Nanobody mutations against a HalOD1 output domain-containing protein

A tryptophan, the only one in the target sequence, lay in a loop at the site studied here, among helices and loops that offered both hydrophobic and acidic side chains. The target was a HalOD1 output domain-containing protein from Salinigranum, possibly a single domain of it, and the binder was a 118-residue nanobody. Every structure and every effect on binding described here was computed, not measured.

Target sequence: MNTTGTAHVRQDDTVLVTRSFTDEQPSKSILHAFAELDVDLFGTEELLADVVDPDALDELLRTADGRIRASMVLWDHPVVVTSDVVRVFDPATDGE

Starting nanobody: QVQLVETGGGLVQPGGSLKLSCAASGSGFFFYLMGWYRQAPGKQRELVATMFVDKPKYSEDSVKGRFTISRDNAKNTVYLQMNSLKPEDTAVYYCNAKTLGGGGYDYWGQGTQVTVSS

Backbone model:
Amino acid sequence: MNTTGTAHVRQDDTVLVTRSFTDEQPSKSILHAFAELDVDLFGTEELLADVVDPDALDELLRTADGRIRASMVLWDHPVVVTSDVVRVFDPATDGE
Amino acid sequence: QVQLVETGGGLVQPGGSLKLSCAASGSGFFFYLMGWYRQAPGKQRELVATMFVDKPKYSEDSVKGRFTISRDNAKNTVYLQMNSLKPEDTAVYYCNAKTLGGGGYDYWGQGTQVTVSS
Repeated sequence: MNTTGTAHVRQDDTVLVTRSFTDEQPSKSILHAFAELDVDLFGTEELLADVVDPDALDELLRTADGRIRASMVLWDHPVVVTSDVVRVFDPATDGE
Repeated sequence: QVQLVETGGGLVQPGGSLKLSCAASGSGFFFYLMGWYRQAPGKQRELVATMFVDKPKYSEDSVKGRFTISRDNAKNTVYLQMNSLKPEDTAVYYCNAKTLGGGGYDYWGQGTQVTVSS
């Protein structure tokens, strides 16, 4: 589904991984979620740090008391992360 | 800055085994995409195995089942266990790390020689 006027990607039935975590940094949990997807990162030029500072993300979410979620596109996948859950979505395509 | 030091190479007879180690310096080891490459005389460097987080991948069927990559995050070390070695495995083996948590550089070790001969 295409976004209209916002940087928001949405598809029905599109969550590929939901990872709940405790006592783990959100930035590490993002990497674990992608490891479950068996994504081939050999030759990629995009890094988590190119999208967001991992230390800053971890600190922001740690102090937000559950009231903040971060959304990003990483390795062609939309990602939503909070202080205790990561969701990785299917790469956005048309409205099929 | 990341420094990589490979150890464990040597001379071994066909059918033998070796275990290579690559110790990484610096913080953030968990975020490294670790890999083993090899370069035989007169050939281009080729990928052998990678480790992303806890997920290994192997480049070809000829090494799959004989080689095992593993990591120890407490020691900042990645290993390559090589079993059933054949003369065609003779090469210099290089450790590679690509930092995924800022900086974005490939880092290479100096390499360790593996020689398989009668």

Residues were numbered sequentially along each chain, without an antibody numbering scheme. In the starting model, the binder's CDR1 residues Phe30 and Phe31 lay against the target helix bearing Lys28 and Leu31. CDR2 met the same helix and the neighboring loops, while CDR3 reached target Thr44 and Leu47. A script chose the mutations, and each mutant was built from the running best and compared with it.

Mutant 1. K55F underperformed the starting design in silico. The binder's Lys55, in CDR2, had rested against target Ala35, and with phenylalanine there the model could not place the nanobody reliably. Target Glu36 and Asp38 were nearby, so a flexible, positive side chain may have suited this acidic edge better than a rigid, uncharged ring. The starting design remained the running best.

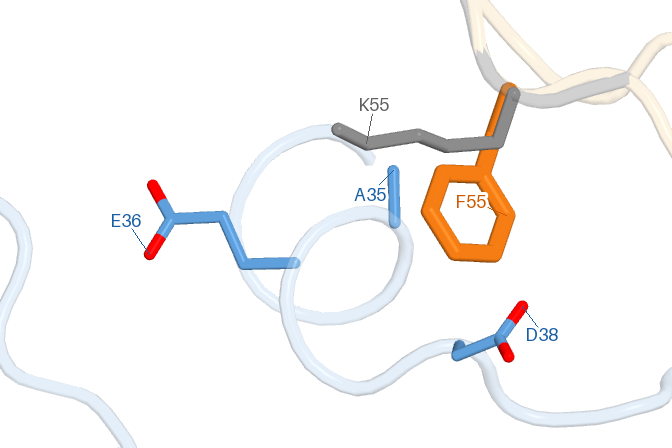
K55F is overlaid on the earlier design's pose near target Ala35, Glu36 and Asp38, with the old side chain in gray, the new one in orange and target residues in blue. Each close-up shows one of several predicted models, with close polar atoms joined by dashes; the discussion ignores those that don't recur across predictions.

Mutant 2. For F31M/F52R, the predicted effect was negative, and neither mutation was kept. In CDR1, the binder's Phe31 had covered target Ser27, Lys28 and Leu31. In CDR2, its Phe52 had occupied a hydrophobic patch formed by target Leu31, Phe34, Ala35, Leu41 and Trp75. The mutant had no dependable binding geometry. Burying arginine's charge in such a patch would be costly, but the simultaneous loss of the CDR1 ring could also have mattered.

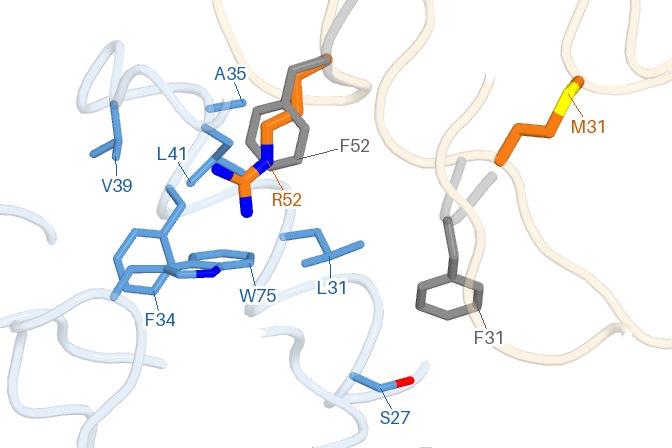
F31M/F52R is overlaid on the earlier design's pose, with target Ser27, Leu31, Phe34, Leu41 and Trp75 among the residues drawn.

Mutant 3. K57R/L100I left the predicted outcome essentially unchanged. At binder position 57 in CDR2, arginine retained lysine's salt bridge to target Asp38 and added hydrogen bonds to the backbone of Asp38 and Val39. In CDR3, Ile100 leaned on target Leu47 as leucine had. Both swaps preserved the chemistry of their positions, and the extra hydrogen bonds brought no evident net gain. The starting design stayed in place.

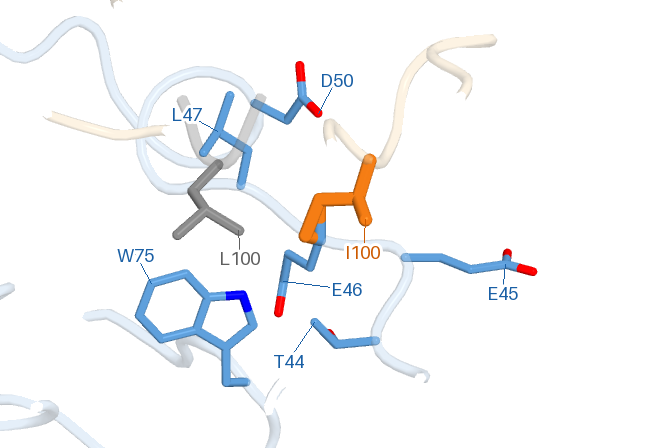
L100I is shown with the old binder overlaid on the new pose, near target Thr44, Leu47, Asp50 and Trp75.

Mutant 4. By the model, F31S/G101R was less likely to bind, and it was set aside. Serine removed the binder's aromatic cover over target Ser27, Lys28 and Leu31. Arginine replaced CDR3's Gly101, which had only grazed target Ala49. The placement of the mutant was uncertain. Lost packing in CDR1 or crowding in CDR3 could have been responsible, and the pair did not distinguish between them.

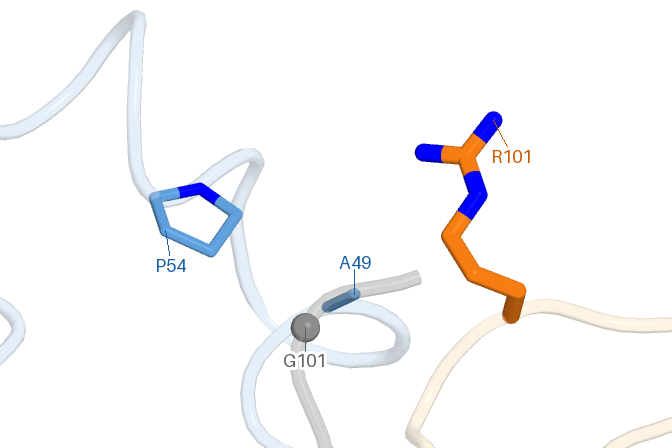
G101R is overlaid on the earlier design's pose beside target Ala49 and Pro54.

Mutant 5. V53L/L100Y fell below the running best in silico and was dropped. The binder's Val53, in CDR2, had fitted against the target helix at Leu31, His32 and Ala35, while its Leu100 had touched target Leu47. Both replacements were larger, and the model settled on no trustworthy arrangement. The added bulk may have been hard to accommodate at either position.

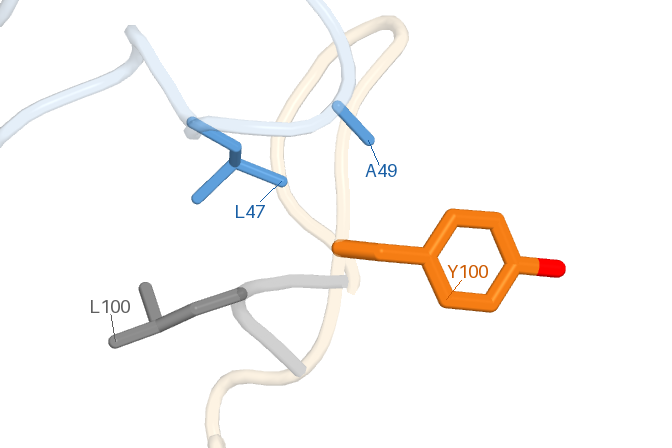
L100Y is overlaid on the earlier design's pose beside target Leu47 and Ala49.

Mutant 6. The predicted effect of F52H was negative, so the starting design stood. Histidine kept a ring at the binder position facing target Leu31, Phe34, Ala35, Leu41 and Trp75, yet no reliable complex emerged. Its polar nitrogens would find few partners among those side chains. Together with the mutant containing arginine here, this suggested that the patch needed a nonpolar occupant.

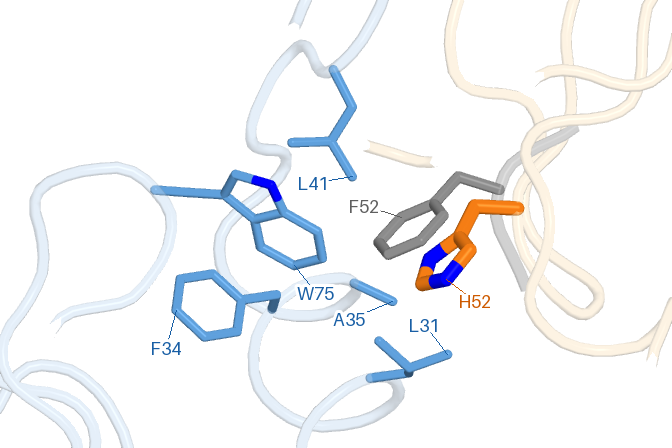
F52H is overlaid on the earlier design's pose among target Leu31, Phe34, Ala35, Leu41 and Trp75.

Mutant 7. F52M/K98Q outperformed the starting design in silico and became the running best. The binder's Met52 reached the same hydrophobic residues as phenylalanine, consistent with a need for nonpolar character rather than a ring. In CDR3, Lys98 had hydrogen-bonded to the backbone of target Thr44, whereas Gln98 only brushed Thr44 and Leu47. The pose also shifted. Binder Lys57 gave up its salt bridge to target Asp38 and gained a hydrogen bond to the backbone of Ala35. Binder Tyr32 met target Leu31, while CDR1's phenylalanines lost some of their packing. Neither mutation could be credited alone.

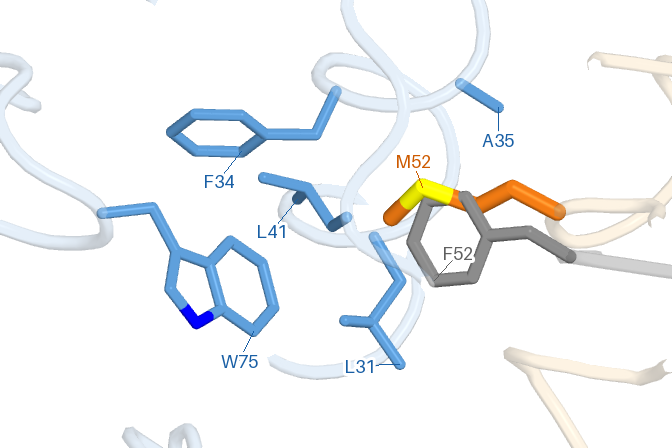
F52M is shown among target Leu31, Phe34, Ala35, Leu41 and Trp75.

Mutant 8. K57D was far less likely to bind, by the model, and was discarded. In the running best, the binder's Lys57 had lain against target Ala35 and hydrogen-bonded to the backbone of Ala35 and Leu37. With aspartate, the model found no convincing placement. Lysine and arginine can donate hydrogen bonds to backbone carbonyls, whereas a short carboxylate cannot, and its charge was probably unwelcome near target Asp38 and Asp40.

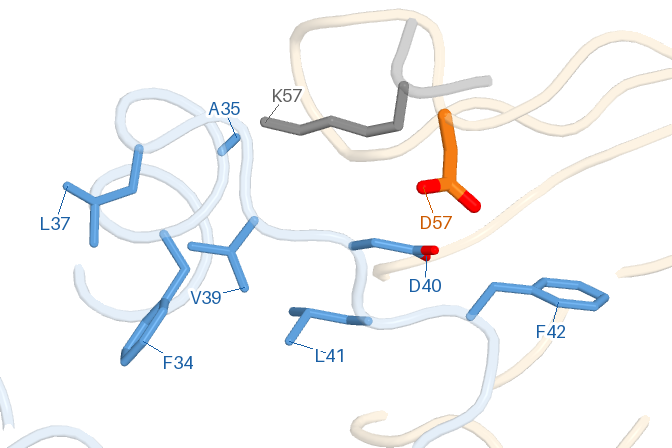
K57D is shown near target Ala35, Leu37, Val39 and Asp40.

Mutant 9. G102Y had a large positive predicted effect and was carried forward. The binder's Gly102, in CDR3, had made no consistent contact with the target. Tyrosine settled against target Pro54 and Asp55 and formed a hydrogen bond to Asp55. Aromatic rings often stack well on proline, and tyrosine also offers a hydroxyl, so the gain plausibly came from engaging an unused surface. The pose moved again: binder Phe30 regained target His32, and Phe31 met Ser27 and Lys28. Some contacts were lost, including those of binder Met52 with target Trp75 and binder Tyr32 with target Leu31.

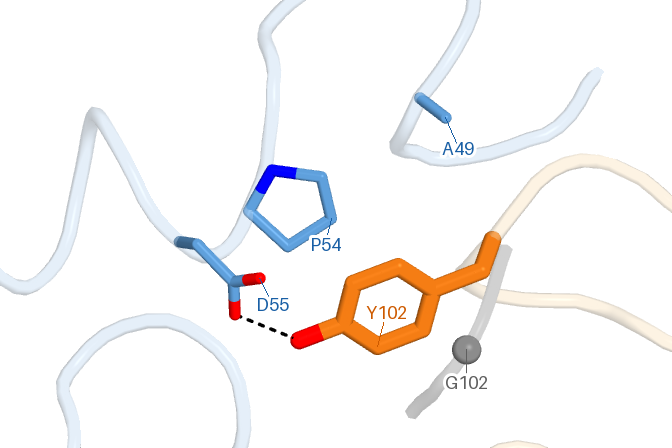
G102Y is shown with the old binder overlaid on the new pose, beside target Ala49, Pro54 and Asp55.

Mutant 10. T99M/L100T underperformed by a wide margin in silico and was not retained. Methionine at binder position 99 kept threonine's contact with target Leu47. By this stage, binder Leu100 had moved against target Leu31, Leu41 and Trp75, with a backbone-to-backbone hydrogen bond to Leu48. Thr100 held none of these contacts steadily, and binder Phe30 also came away from the target helix. The shorter, more polar threonine probably failed to fill the hydrophobic site, although a contribution from Met99 could not be excluded.

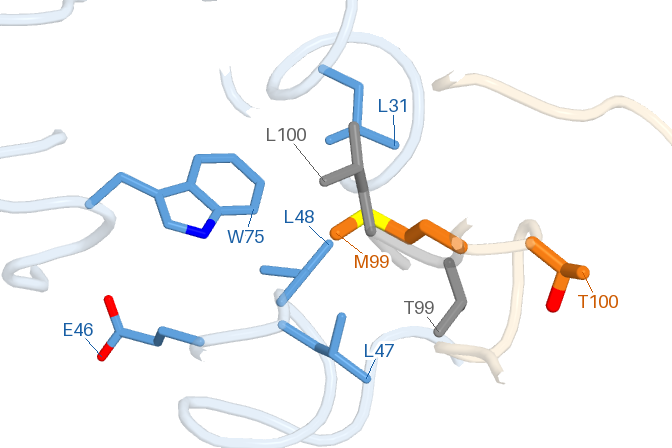
T99M/L100T is shown with the old binder overlaid on the new pose, near target Leu31, Leu47, Leu48 and Trp75.

Mutant 11. With G103R, the model judged the nanobody more likely to bind, making this the new running best. The binder's Gly103, in CDR3, had only skimmed target Leu47 and Ala49. Arginine lay along Ala49, hydrogen-bonded to its backbone and formed a salt bridge with target Asp50. A long side chain with a positive tip appeared well matched to a small nonpolar residue followed by an acid.

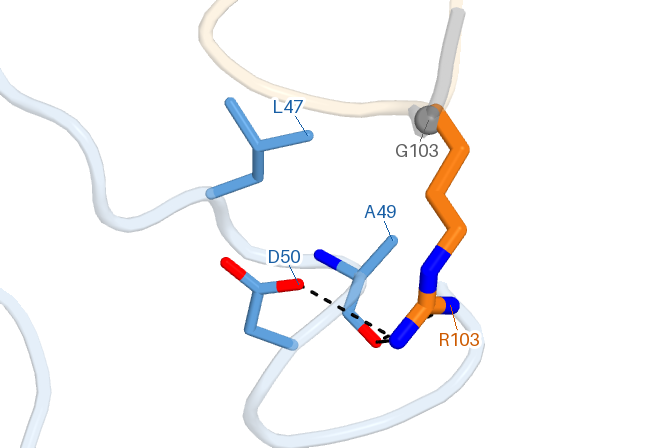
G103R is shown beside target Leu47, Ala49 and Asp50.

Mutant 12. The predicted effect of F30L/K57S was strongly negative, and the running best was unchanged. The binder's Phe30 had spanned target Lys28, Leu31 and His32, while its Lys57 had bonded to the backbone of target Ala35 and Leu37. The mutant could not be positioned with confidence. Leucine offered less flat surface, and serine was probably too short to reach that backbone, so either could have contributed.

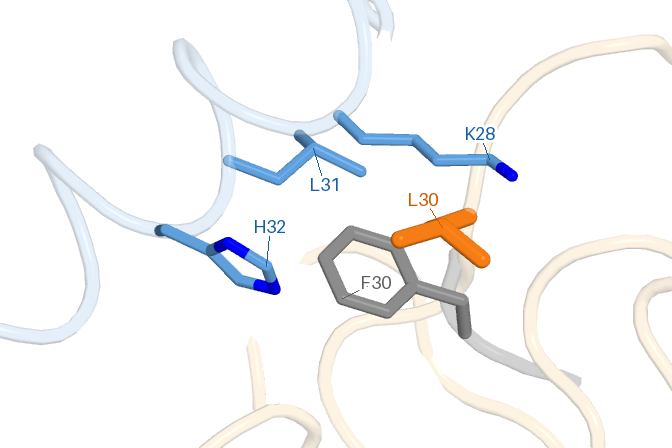
F30L is shown beside target Lys28, Leu31 and His32.

Mutant 13. R103F fared far worse than the running best in silico, so arginine stayed. Phenylalanine at this binder position made only glancing contact with target Leu47, losing the packing and hydrogen bond at Ala49 and the salt bridge to Asp50. Elsewhere, binder Phe30 left the target helix, and new contacts with target Leu31, Leu41 and Phe42 did not compensate. Arginine's advantage therefore seemed to depend on its charge and hydrogen bonding, beyond simply being larger than glycine.

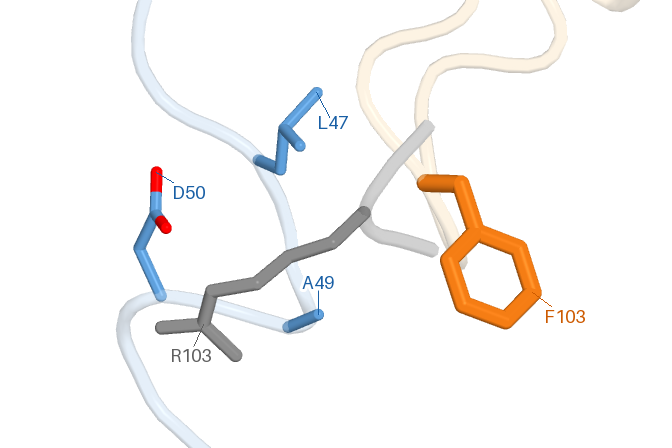
R103F is shown beside target Leu47, Ala49 and Asp50.

Mutant 14. By the model, F30L/D54G was much less likely to bind, and it was not adopted. Leucine again replaced the binder's ring over target Lys28, Leu31 and His32, and no reliable pose resulted. The binder's Asp54, in CDR2, had only lightly touched target His32, so glycine removed little direct contact, though it might have loosened the loop. Suspicion fell on F30L, which this pair did not isolate.

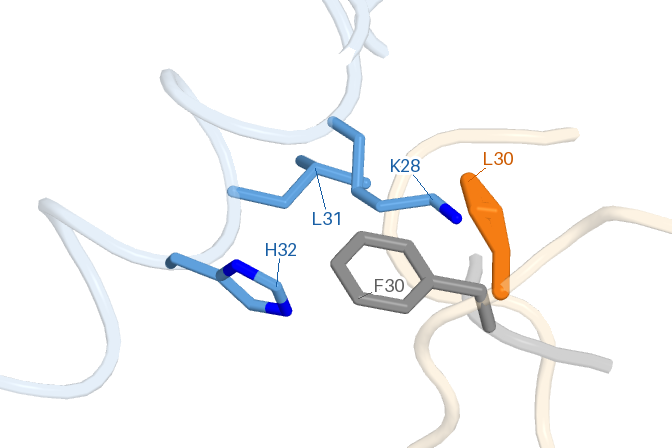
F30L is shown with target Lys28, Leu31 and His32.

Mutant 15. F30W produced a large negative predicted effect and was left behind. Where the binder's phenylalanine had covered target Lys28, Leu31 and His32, tryptophan merely brushed His32. Binder Met52 and Val53 lost target Leu31, and Gln98 lost a hydrogen bond it had acquired to the backbone of target Leu41. New contacts with target Ala35, Leu41 and Phe42 did not offset this. The larger ring may have fitted poorly against the helix and disturbed the neighboring loops.

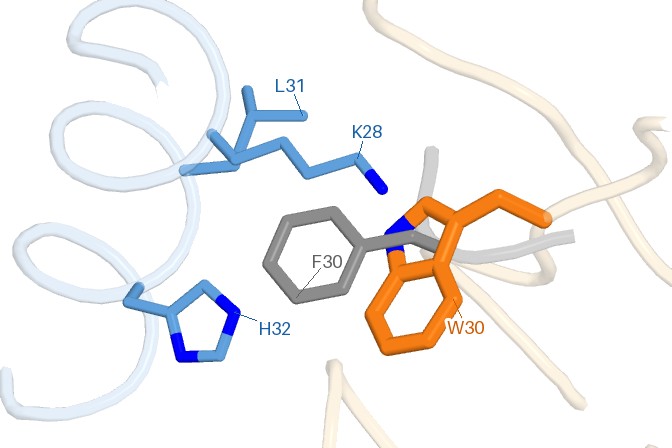
F30W is shown beside target Lys28, Leu31 and His32.

Mutant 16. F30L alone greatly underperformed in silico, and the binder's Phe30 was retained. Without that ring against target Lys28, Leu31 and His32, the model again failed to place the nanobody dependably. This mutation was thus sufficient for a large setback, which left the separate effects of K57S and D54G unresolved. Since smaller leucine and larger tryptophan both did badly, the position appeared to need phenylalanine's particular size and shape.

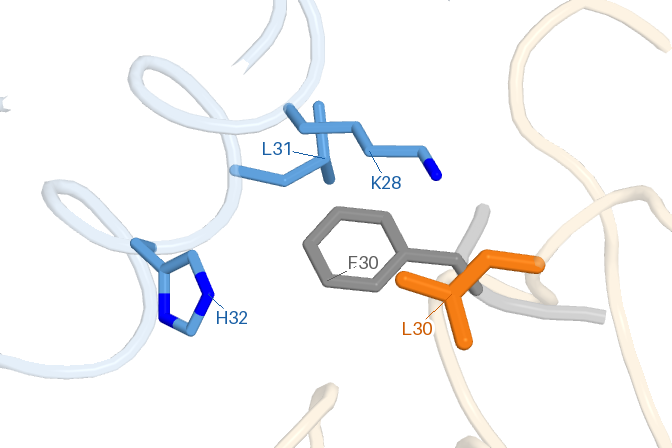
F30L is overlaid on the earlier design's pose beside target Lys28, Leu31 and His32.

The best design overall was mutant 11, which carried F52M/K98Q/G102Y/G103R. It far outperformed the starting nanobody in silico, and its interface was predicted with confidence.

Final nanobody: QVQLVETGGGLVQPGGSLKLSCAASGSGFFFYLMGWYRQAPGKQRELVATMMVDKPKYSEDSVKGRFTISRDNAKNTVYLQMNSLKPEDTAVYYCNAQTLGYRGYDYWGQGTQVTVSS

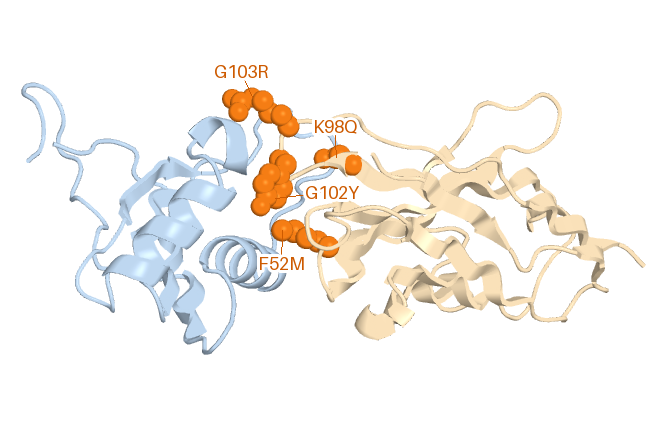
The whole final complex is shown with the target in pale blue, the binder in pale orange and the side chains that differ from the start as orange spheres.

For this target, the predictions favored a hydrophobic center bordered by polar contacts. On the helix around target Leu31, they favored phenylalanine at binder position 30, supported by Phe31 and Val53, which were changed only in paired mutations. The patch around target Leu31, Leu41 and Trp75 suited nonpolar side chains, with methionine at binder position 52 and leucine at 100 in the final model. Target Phe42 was covered by binder Leu33, Tyr37, Leu47 and Gln98, the last also bonding to the backbone of target Leu41 and Gly43.

At the edges, the predictions favored long, positive side chains: binder Lys55 by target Glu36, Lys57 at the backbone of Ala35 and Leu37, and Arg103 at Asp50. The largest predicted gain came from binder Tyr102 against target Pro54 and Asp55, next to where binder residues 100 and 101 paired their backbone with that of target Leu48 and Ala49. The predictions disfavored polar residues at binder position 52 and probably at 100, an acid at 57, phenylalanine in place of the positive residues at 55 and 103, and either leucine or tryptophan at 30.